# Tuning a nanobody against an HxlR-type helix-turn-helix protein

The target, an HTH hxlR-type domain-containing protein from Pseudomonadota: MKWSELSDNWCPVARTLSVLGDRWTLLILRDCLLGLSRFEQFAESSGMTRHILADRLKRLVEAGILVRNPYSEAPKRYDYILTEKGQELAPALMTLRDWGKKHLPVRRASTS

The starting nanobody (VHH), 112 residues long: EVQLVESGGGLVQAGGSLRLSCVASGIDISDHLMAWYRQPPGNERDWVATILGDIKLYADSVKGRFTVSRDNAKNTLYLQMNSLEPEDTATYYCWDQRRRIWGQGTLVTVSS

The two are predicted to dock like this:
């Protein structure tokens, strides 16, 4: 099964995976719920390369899940904010967090 | 006109408690992603807590000490701050993600 074919799949879960079926994408969305909004904050939080992060943020903006907005003009700086569409994913992320806390415990606390 | 107005800041000794309020007017915030941020003197604005429906998330530095809540009947967001420490000294801001508006802030000073 090719990832590029998921967006036209009959199954809504498969179509969702065409946007979210990537570990970095879900971690960016978790970070947005934690109040992170700037590129550097996402990079520090996840440790993904800047190239991967830029690509995933672009895809999330194109999908209407995030919006990129200037928050400073001198110097010009941007943040990435959840849209209403993006906010609708919050319950799913919380379900994933709660399931992970219960079934996949680690020796150190999670921040999510 | 849409406004967020914070109140409840002041001077408190270490170990003390304060409750901050953020009253929204001109919008119904009951289904909005709302957050508290703080800006320590001479520093950047840092995320403190997020509330979206039943979801409540906290920065690690305040987890277990601060509680975010909302009273939909009063269209008001709260931040209960317990066990305050000098590093909690900051101007605290209420944020509405949907409208992208900040309140004017309320100063909290924690003395040793």
């Amino acid at each position: 099964m090719k990832w590029s074919e998921l967006s036209d799949n009959w199954c809504p879960v498969a179509r969702t995976l065409s946007v979210l079926g990537d570990r970095w994408t879900l971690l960016i969305l978790r970070d947005c719920l934690l109040g992170l909004s700037r590129f550097e904050q996402f990079a520090e939080s996840s440790g993904m390369t800047r190239h991967i992060l830029a690509d995933r943020l672009k895809r999330l903006v194109e999908a209407g899940i995030l919006v990129r907005n200037p928050y400073s003009e001198a110097p010009k700086r941007y943040d990435y904010i959840l849209t209403e569409k993006g906010q609708e994913l919050a319950p799913a992320l919380m379900t994933l967090r709660d399931w992970g806390k219960k079934h996949l415990p680690v020796r150190r606390a999670s921040t999510s | 006109e849409v406004q967020l107005v914070e109140s409840g800041g002041g001077l408190v000794q270490a170990g003390g408690s304060l409750r901050l309020s953020c009253v929204a007017s001109g919008i119904d915030i009951s289904d909005h992603l709302m957050a508290w941020y703080r800006q320590p003197p001479g520093n950047e604005r840092d995320w403190v807590a997020t509330i979206l429906g039943d979801i409540k998330l906290y920065a690690d530095s305040v987890k277990g000490r601060f509680t975010v809540s909302r009273d939909n009947a009063k269209n008001t967001l709260y931040l209960q701050m317990n066990s305050l420490e000098p590093e909690d000294t900051a101007t605290y801001y209420c944020w509405d993600q949907r409208r992208r508006i900040w309140g004017q802030g309320t100063l909290v000073t924690v003395s040793s």

The site included target helix residues C32, L33 and L34, loop residue G35, strand residues N69, I81 and L82, and a helical stretch from E84 to R97. Numbering is sequential along each chain, rather than following an antibody scheme, and every swap refers to the binder.

All structures and binding outcomes here were computed, not measured.

## 1. L57F/Y58L

Note on L57F/Y58L: predicted binding went down. In CDR2, L57 had packed against the target's L33 and M94, while Y58 had no steady contact. The variant could not be placed confidently. A phenyl ring may have crowded that hydrophobic patch, but either swap could have been responsible.

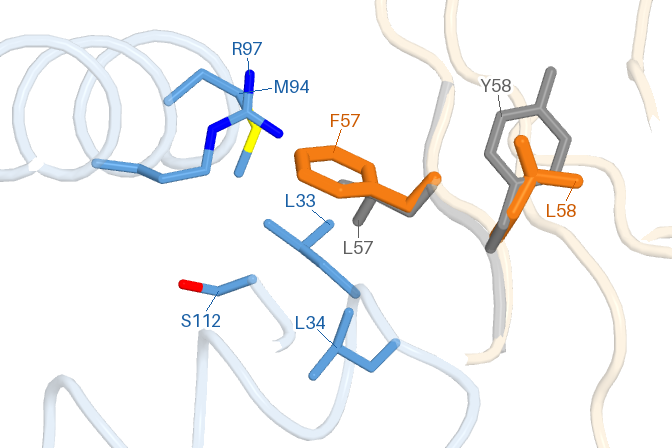
L57F/Y58L overlaid on the earlier pose near target L33, L34 and M94, with old side chains gray, new ones orange and target residues blue. Throughout, dashed lines are the polar contacts of just the one model drawn; only those that persist from model to model count as bonds in the text.

## 2. L52W/Q97M/R100V

Following L52W/Q97M/R100V, the binder was predicted to bind more weakly. L52 in CDR2 had rested on target Q87. In CDR3, Q97 had packed on target I81 and L82 and hydrogen-bonded to the L82 backbone, while R100 lay against target N69. No reliable pose emerged. Methionine lacks glutamine's hydrogen-bonding amide, one possible cost among the swaps.

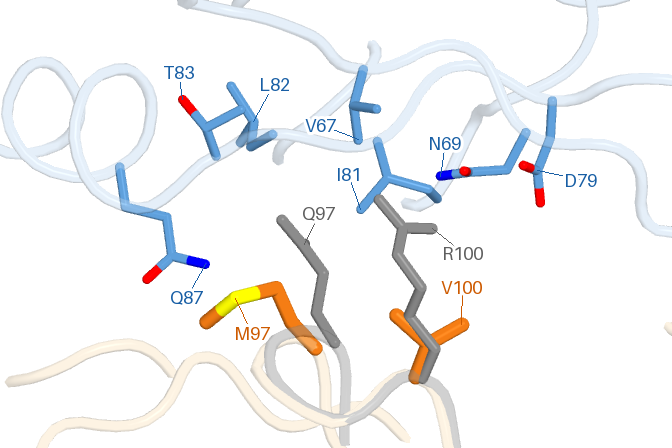
Q97M/R100V overlaid on the earlier pose near target N69, I81 and L82.

## 3. G53F

Given G53F, the binder was expected to bind worse. This CDR2 glycine had no steady target contact, and the variant's placement was uncertain, so the contacts did not explain the drop.

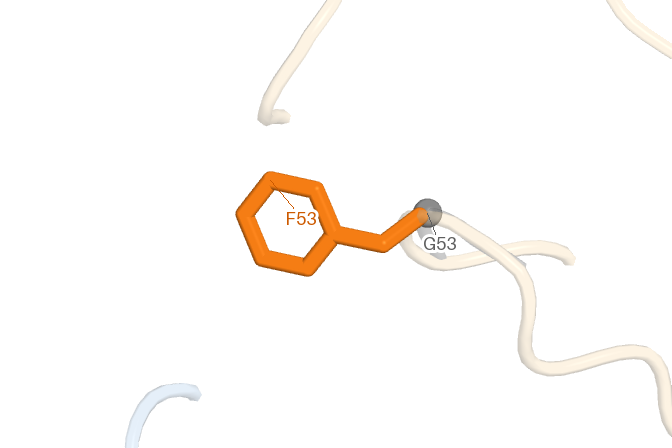
G53F, with no target residue close enough to draw.

## 4. L33R/W95Y

For L33R/W95Y, computed binding fell. The binder's L33, in CDR1, had only grazed the target's L33, L82 and Q87, and W95 in CDR3 had just brushed target I81. No dependable pose resulted. Arginine's charge may have sat poorly beside the target leucines, though it was not tested alone.

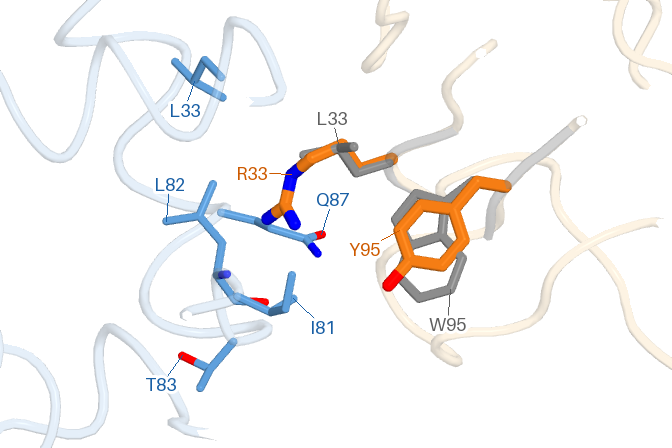
L33R/W95Y overlaid on the earlier pose near target L33, I81, L82 and Q87.

## 5. Q97I/R98K

After Q97I/R98K, predicted binding was weaker. Q97 had hydrogen-bonded to the target's L82 backbone, and its CDR3 neighbor R98 had formed a salt bridge with target E84. The new pose was unresolved. Lysine keeps the charge while isoleucine drops the amide, which made Q97I a plausible but unproven cause.

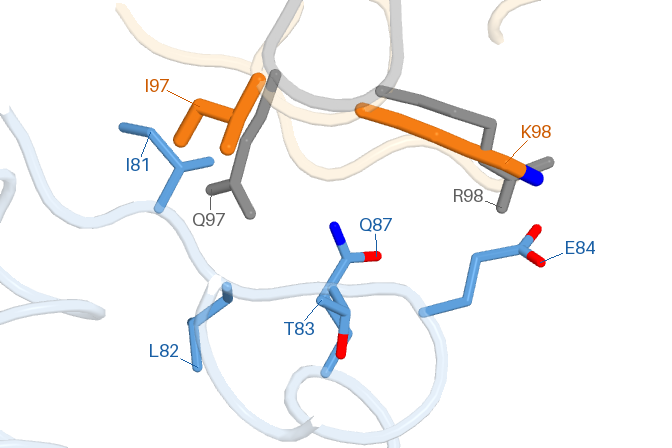
Q97I/R98K overlaid on the earlier pose near target I81, L82 and E84.

## 6. Y58R

With Y58R, the binder was predicted to bind worse. Y58 had no lasting target contact, yet the variant could not be positioned reliably. Both variants that replaced this tyrosine fared poorly, so it may have supported the nanobody's own structure.

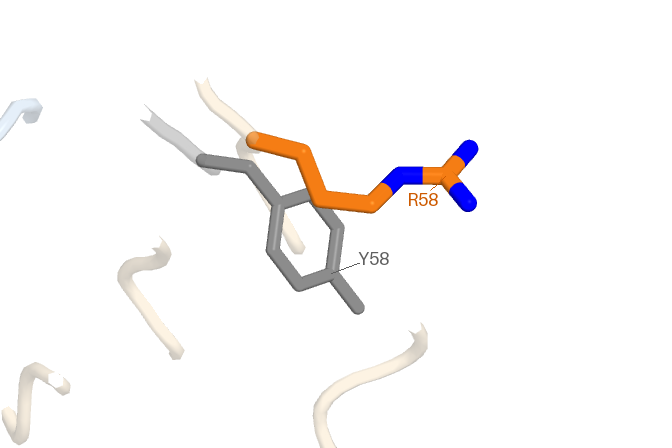
Y58R, with no target residue within drawing range.

## 7. L57N/R100Y

Note on L57N/R100Y: modelled binding declined. L57 had covered the target's L33 and M94, and R100 had touched target N69. The variant had no trustworthy pose. Polar asparagine seemed a poor match for a leucine and a methionine, although the tyrosine could also have mattered.

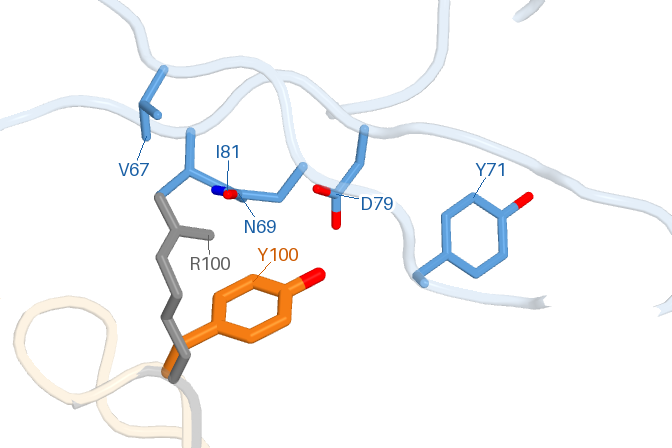
R100Y overlaid on the earlier pose near target N69, D79 and I81.

## 8. I55K/L57M

Following I55K/L57M, the binder was predicted to hold the target more weakly. I55 in CDR2 had nestled against target A90, P91 and M94, with L57 alongside, and the variant found no settled position. Methionine is a mild replacement for leucine, so lysine's charge on this nonpolar surface was the likelier problem. The starting design remained the running best.

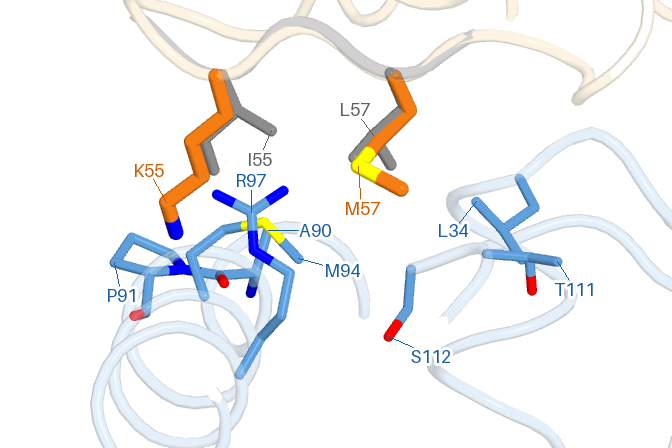
I55K/L57M overlaid on the earlier pose near target A90, P91 and M94.

## 9. L33Y/G53F

Given L33Y/G53F, the binder was expected to bind far better. Where leucine had hardly reached the target, Y33 packed on the target's L33 and hydrogen-bonded to the backbone of target C32 and L33. F53, replacing a glycine with no steady contact, lay against target Q87.

Since G53F alone had done worse, the gain depended on L33Y, by itself or together with F53. Tyrosine's ring and hydroxyl plausibly suited a spot offering both nonpolar surface and exposed backbone. Both swaps entered the running best.

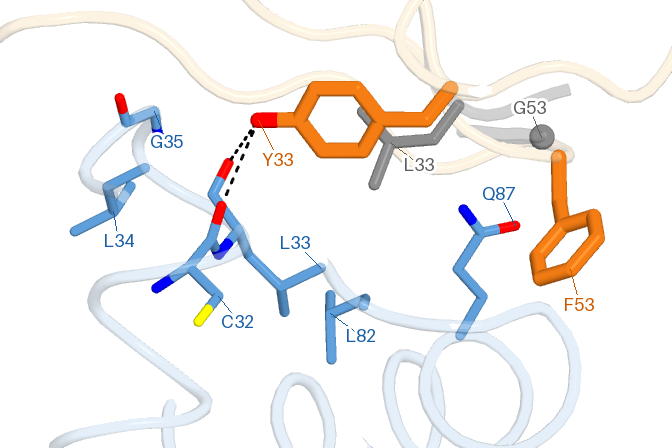
L33Y/G53F near target C32, L33, G35 and Q87.

## 10. S30K/H32K/R98T

For S30K/H32K/R98T, predicted binding went up. In CDR1, neither S30 nor H32 had a steady contact. K30 still had none, but K32 formed a salt bridge with target E84, taking over from R98. The shorter T98 only skimmed target E84 and Q87, and F53 gained packing on target E88.

The acidic E84 may have been better served from CDR1, though no swap was isolated. The whole set was carried forward.

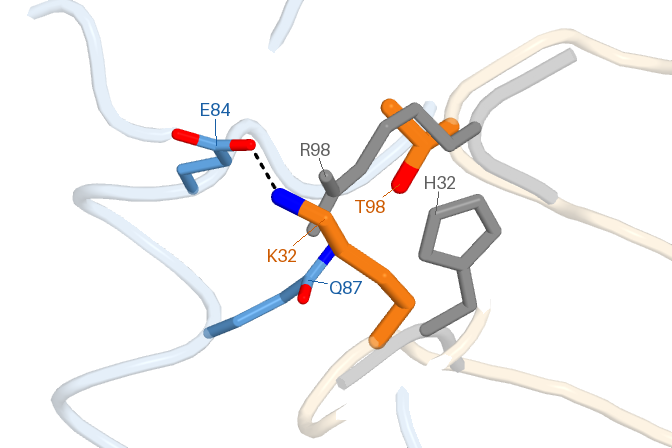
H32K/R98T near target E84 and Q87.

## 11. I55N

After I55N, the binder was predicted to bind more weakly. Isoleucine had packed on target A90, P91 and M94, whereas asparagine kept only M94. Elsewhere, R100 lost a salt bridge it had by then formed with target D79. Gains, including Y33 and Q97 contacts with target L82, did not compensate. This lone swap suggested that the patch favored a hydrophobic partner.

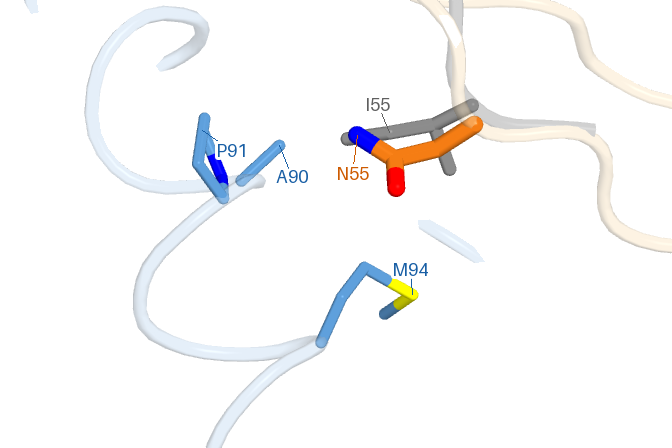
I55N near target A90, P91 and M94.

## 12. Y33K/R100P

With Y33K/R100P, the binder was predicted to bind far worse. Y33 had been hydrogen-bonding to the backbone of target C32, L33 and G35, while R100 engaged target N69, P70 and D79. No credible pose remained. Losing tyrosine's ring and hydroxyl was a likely cause, though proline could also have distorted CDR3.

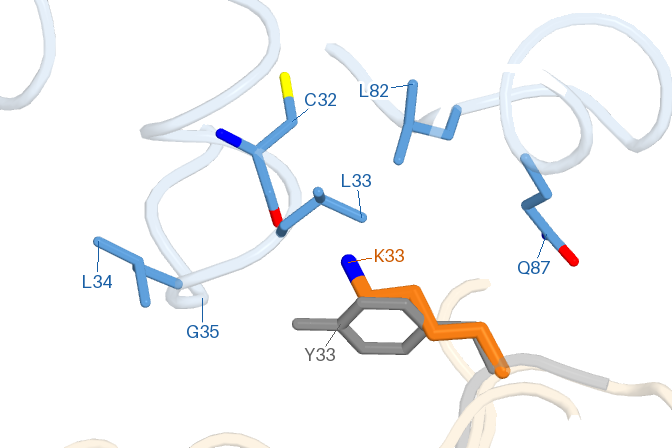
Y33K overlaid on the earlier pose near target C32, L33, G35 and Q87.

## 13. R100E

Note on R100E: computed binding dropped. Arginine had packed on target N69, hydrogen-bonded to the target's P70 backbone and paired with target D79. Glutamate managed only a hydrogen bond to N69, while Q97 gained one to target Q87. A negative charge near D79 was probably unfavorable.

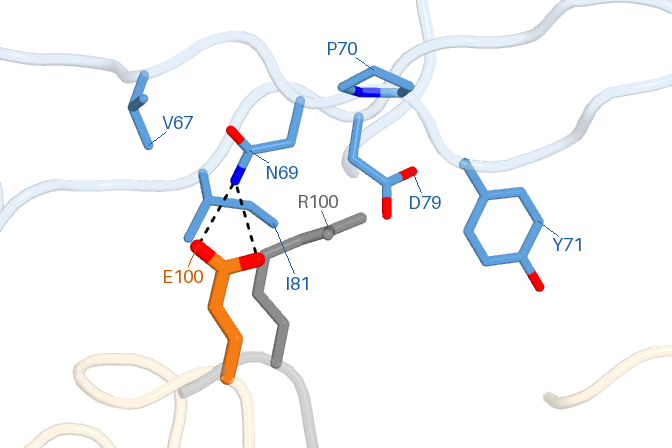
R100E near target N69, P70 and D79.

## 14. K32G/L52Q

Following K32G/L52Q, predicted binding was much weaker. K32 had supplied the salt bridge to target E84, and L52 had packed on target Q87 and A90. The variant's position was uncertain. Glycine removed the charge and glutamine made a hydrophobic contact polar, so either could have hurt.

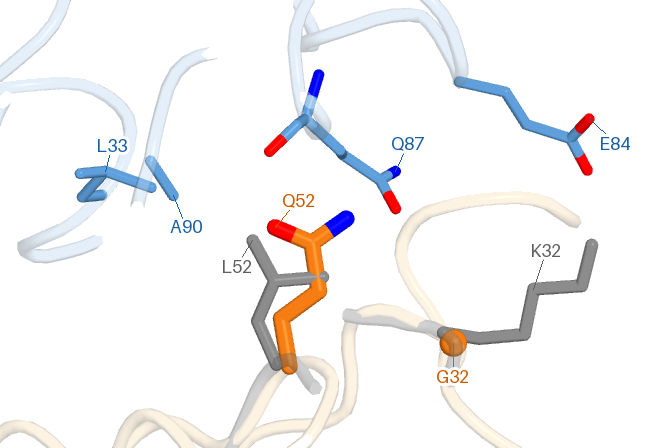
K32G/L52Q overlaid on the earlier pose near target E84, Q87 and A90.

## 15. L52Y/I55Y

Given L52Y/I55Y, the binder was expected to bind much worse. L52 and I55 had together covered target Q87, A90, P91 and M94, and their replacements yielded no convincing pose. The tyrosines may have been too bulky for this helix face.

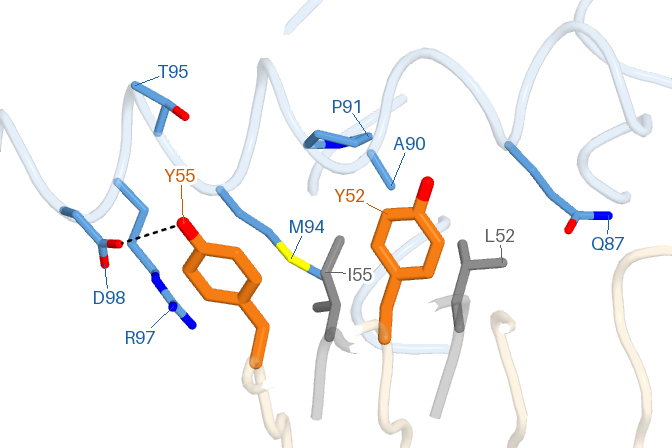
L52Y/I55Y near target Q87, A90, P91 and M94.

## 16. R100A

For R100A, predicted binding rose. Alanine gave up arginine's interactions with target P70 and D79 and only brushed target N69 and I81. Meanwhile, W95 packed on target I81, Y33 packed on target L82, and Q97 regained its hydrogen bond to the L82 backbone.

A small, neutral side chain may have let CDR3 settle against the strand without glutamate's repulsion. The L82 contacts had also appeared with I55N, so they were no guarantee of improvement. R100A joined the running best.

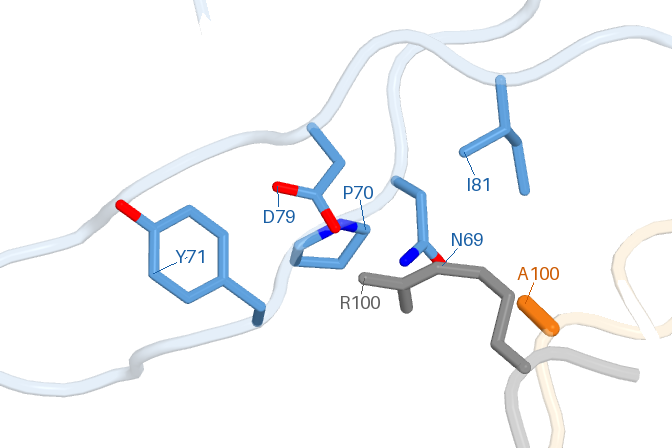
R100A near target N69, D79 and I81.

## 17. D31N/T50D/T98E

After D31N/T50D/T98E, modelled binding was far weaker. D31 in CDR1 had grazed target Q87, and T50 in CDR2 had grazed the target's L33. T98 had by then packed on target E84 and hydrogen-bonded to Q87. No firm pose was found. Acids beside the target's E84 and hydrophobic L33 were both plausible liabilities.

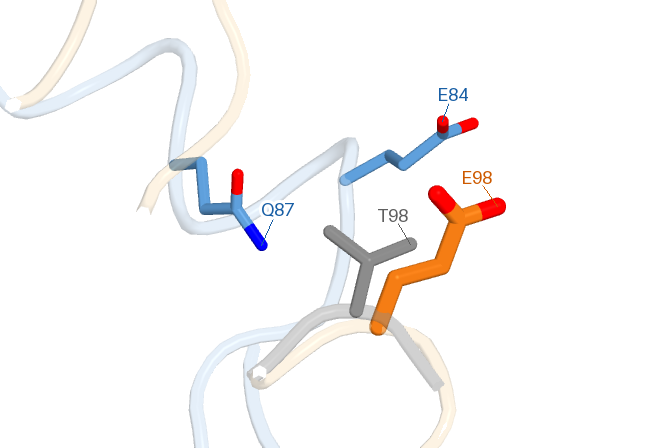
T98E overlaid on the earlier pose near target E84 and Q87.

## 18. K56I

With K56I, the binder was expected to bind about the same. Neither side chain at this CDR2 position made a steady target contact. Y33 lost hydrogen bonds to the backbone of target L33 and G35 while T50 gained one to L33, with little net effect. The swap was not kept.

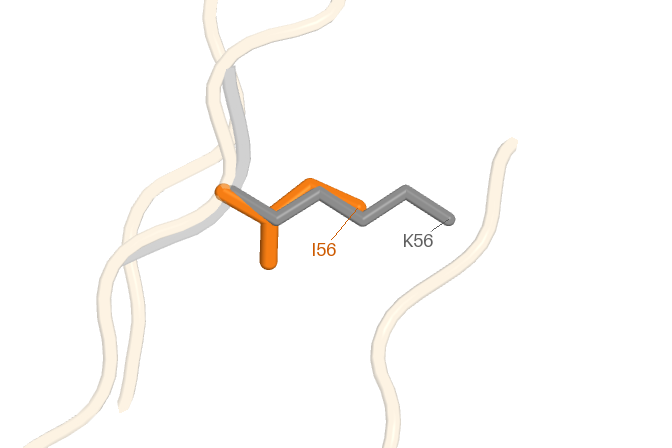
K56I, with no target residue near enough to show.

## 19. Y33H

Note on Y33H: predicted binding fell sharply. Histidine still packed on the target's L33 and Q87, but lost tyrosine's hydrogen bonds to target C32, L33, G35 and Q87 and its packing on L82. CDR3 contacts with target I81, L82 and E84 also fell away, despite a new T50 bond to the target's L33 backbone. The shorter side chain probably could not span the site and steady its neighbors.

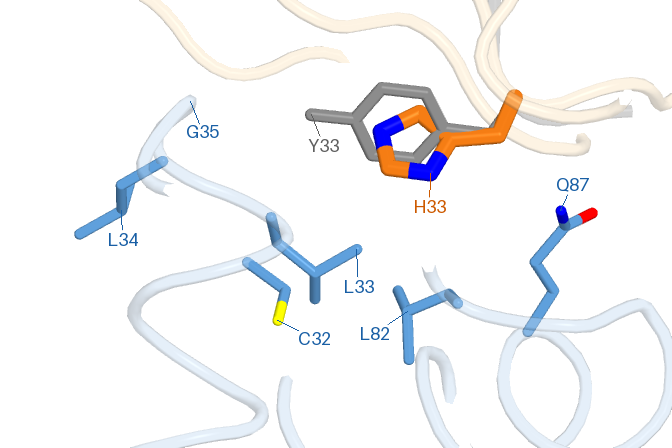
Y33H near target C32, L33, G35, L82 and Q87.

## What this target wants

The best design was variant 16, carrying S30K/H32K/L33Y/G53F/R98T/R100A. It had a confidently modelled interface and was predicted to bind far better than the start.

Its sequence: EVQLVESGGGLVQAGGSLRLSCVASGIDIKDKYMAWYRQPPGNERDWVATILFDIKLYADSVKGRFTVSRDNAKNTLYLQMNSLEPEDTATYYCWDQTRAIWGQGTLVTVSS

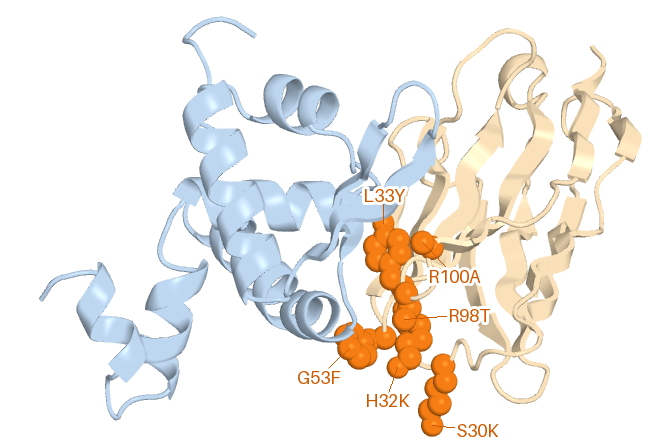
The final complex, with the target pale blue, the binder pale orange and side chains that differ from the start as orange spheres.

The predictions favored tyrosine at binder position 33 most clearly, reaching the target backbone around C32 to G35 while packing on target L33, L82 and Q87. Framework Y37 and W47, never varied, met target G35 and L34 nearby.

In CDR2, the favored arrangement was aliphatic L52, I55 and L57 against the target's A90, P91, M94, L33 and L34, with F53 on Q87, E88 and P91 when accompanied by Y33. Target E84 was paired with a positive K32, beside a small, polar T98. Along the target strand, W95 packed on I81 and Q97 hydrogen-bonded to the L82 backbone, while position 100 did best as alanine.

The predictions argued against histidine at binder position 33, asparagine at 55, glutamate at 100 and arginine at 58. On weaker evidence from combined swaps, they also disfavored charge at 33 or 55, bulky rings at 52, 55 or 57, losing the Q97 amide, and acids at 50 or 98.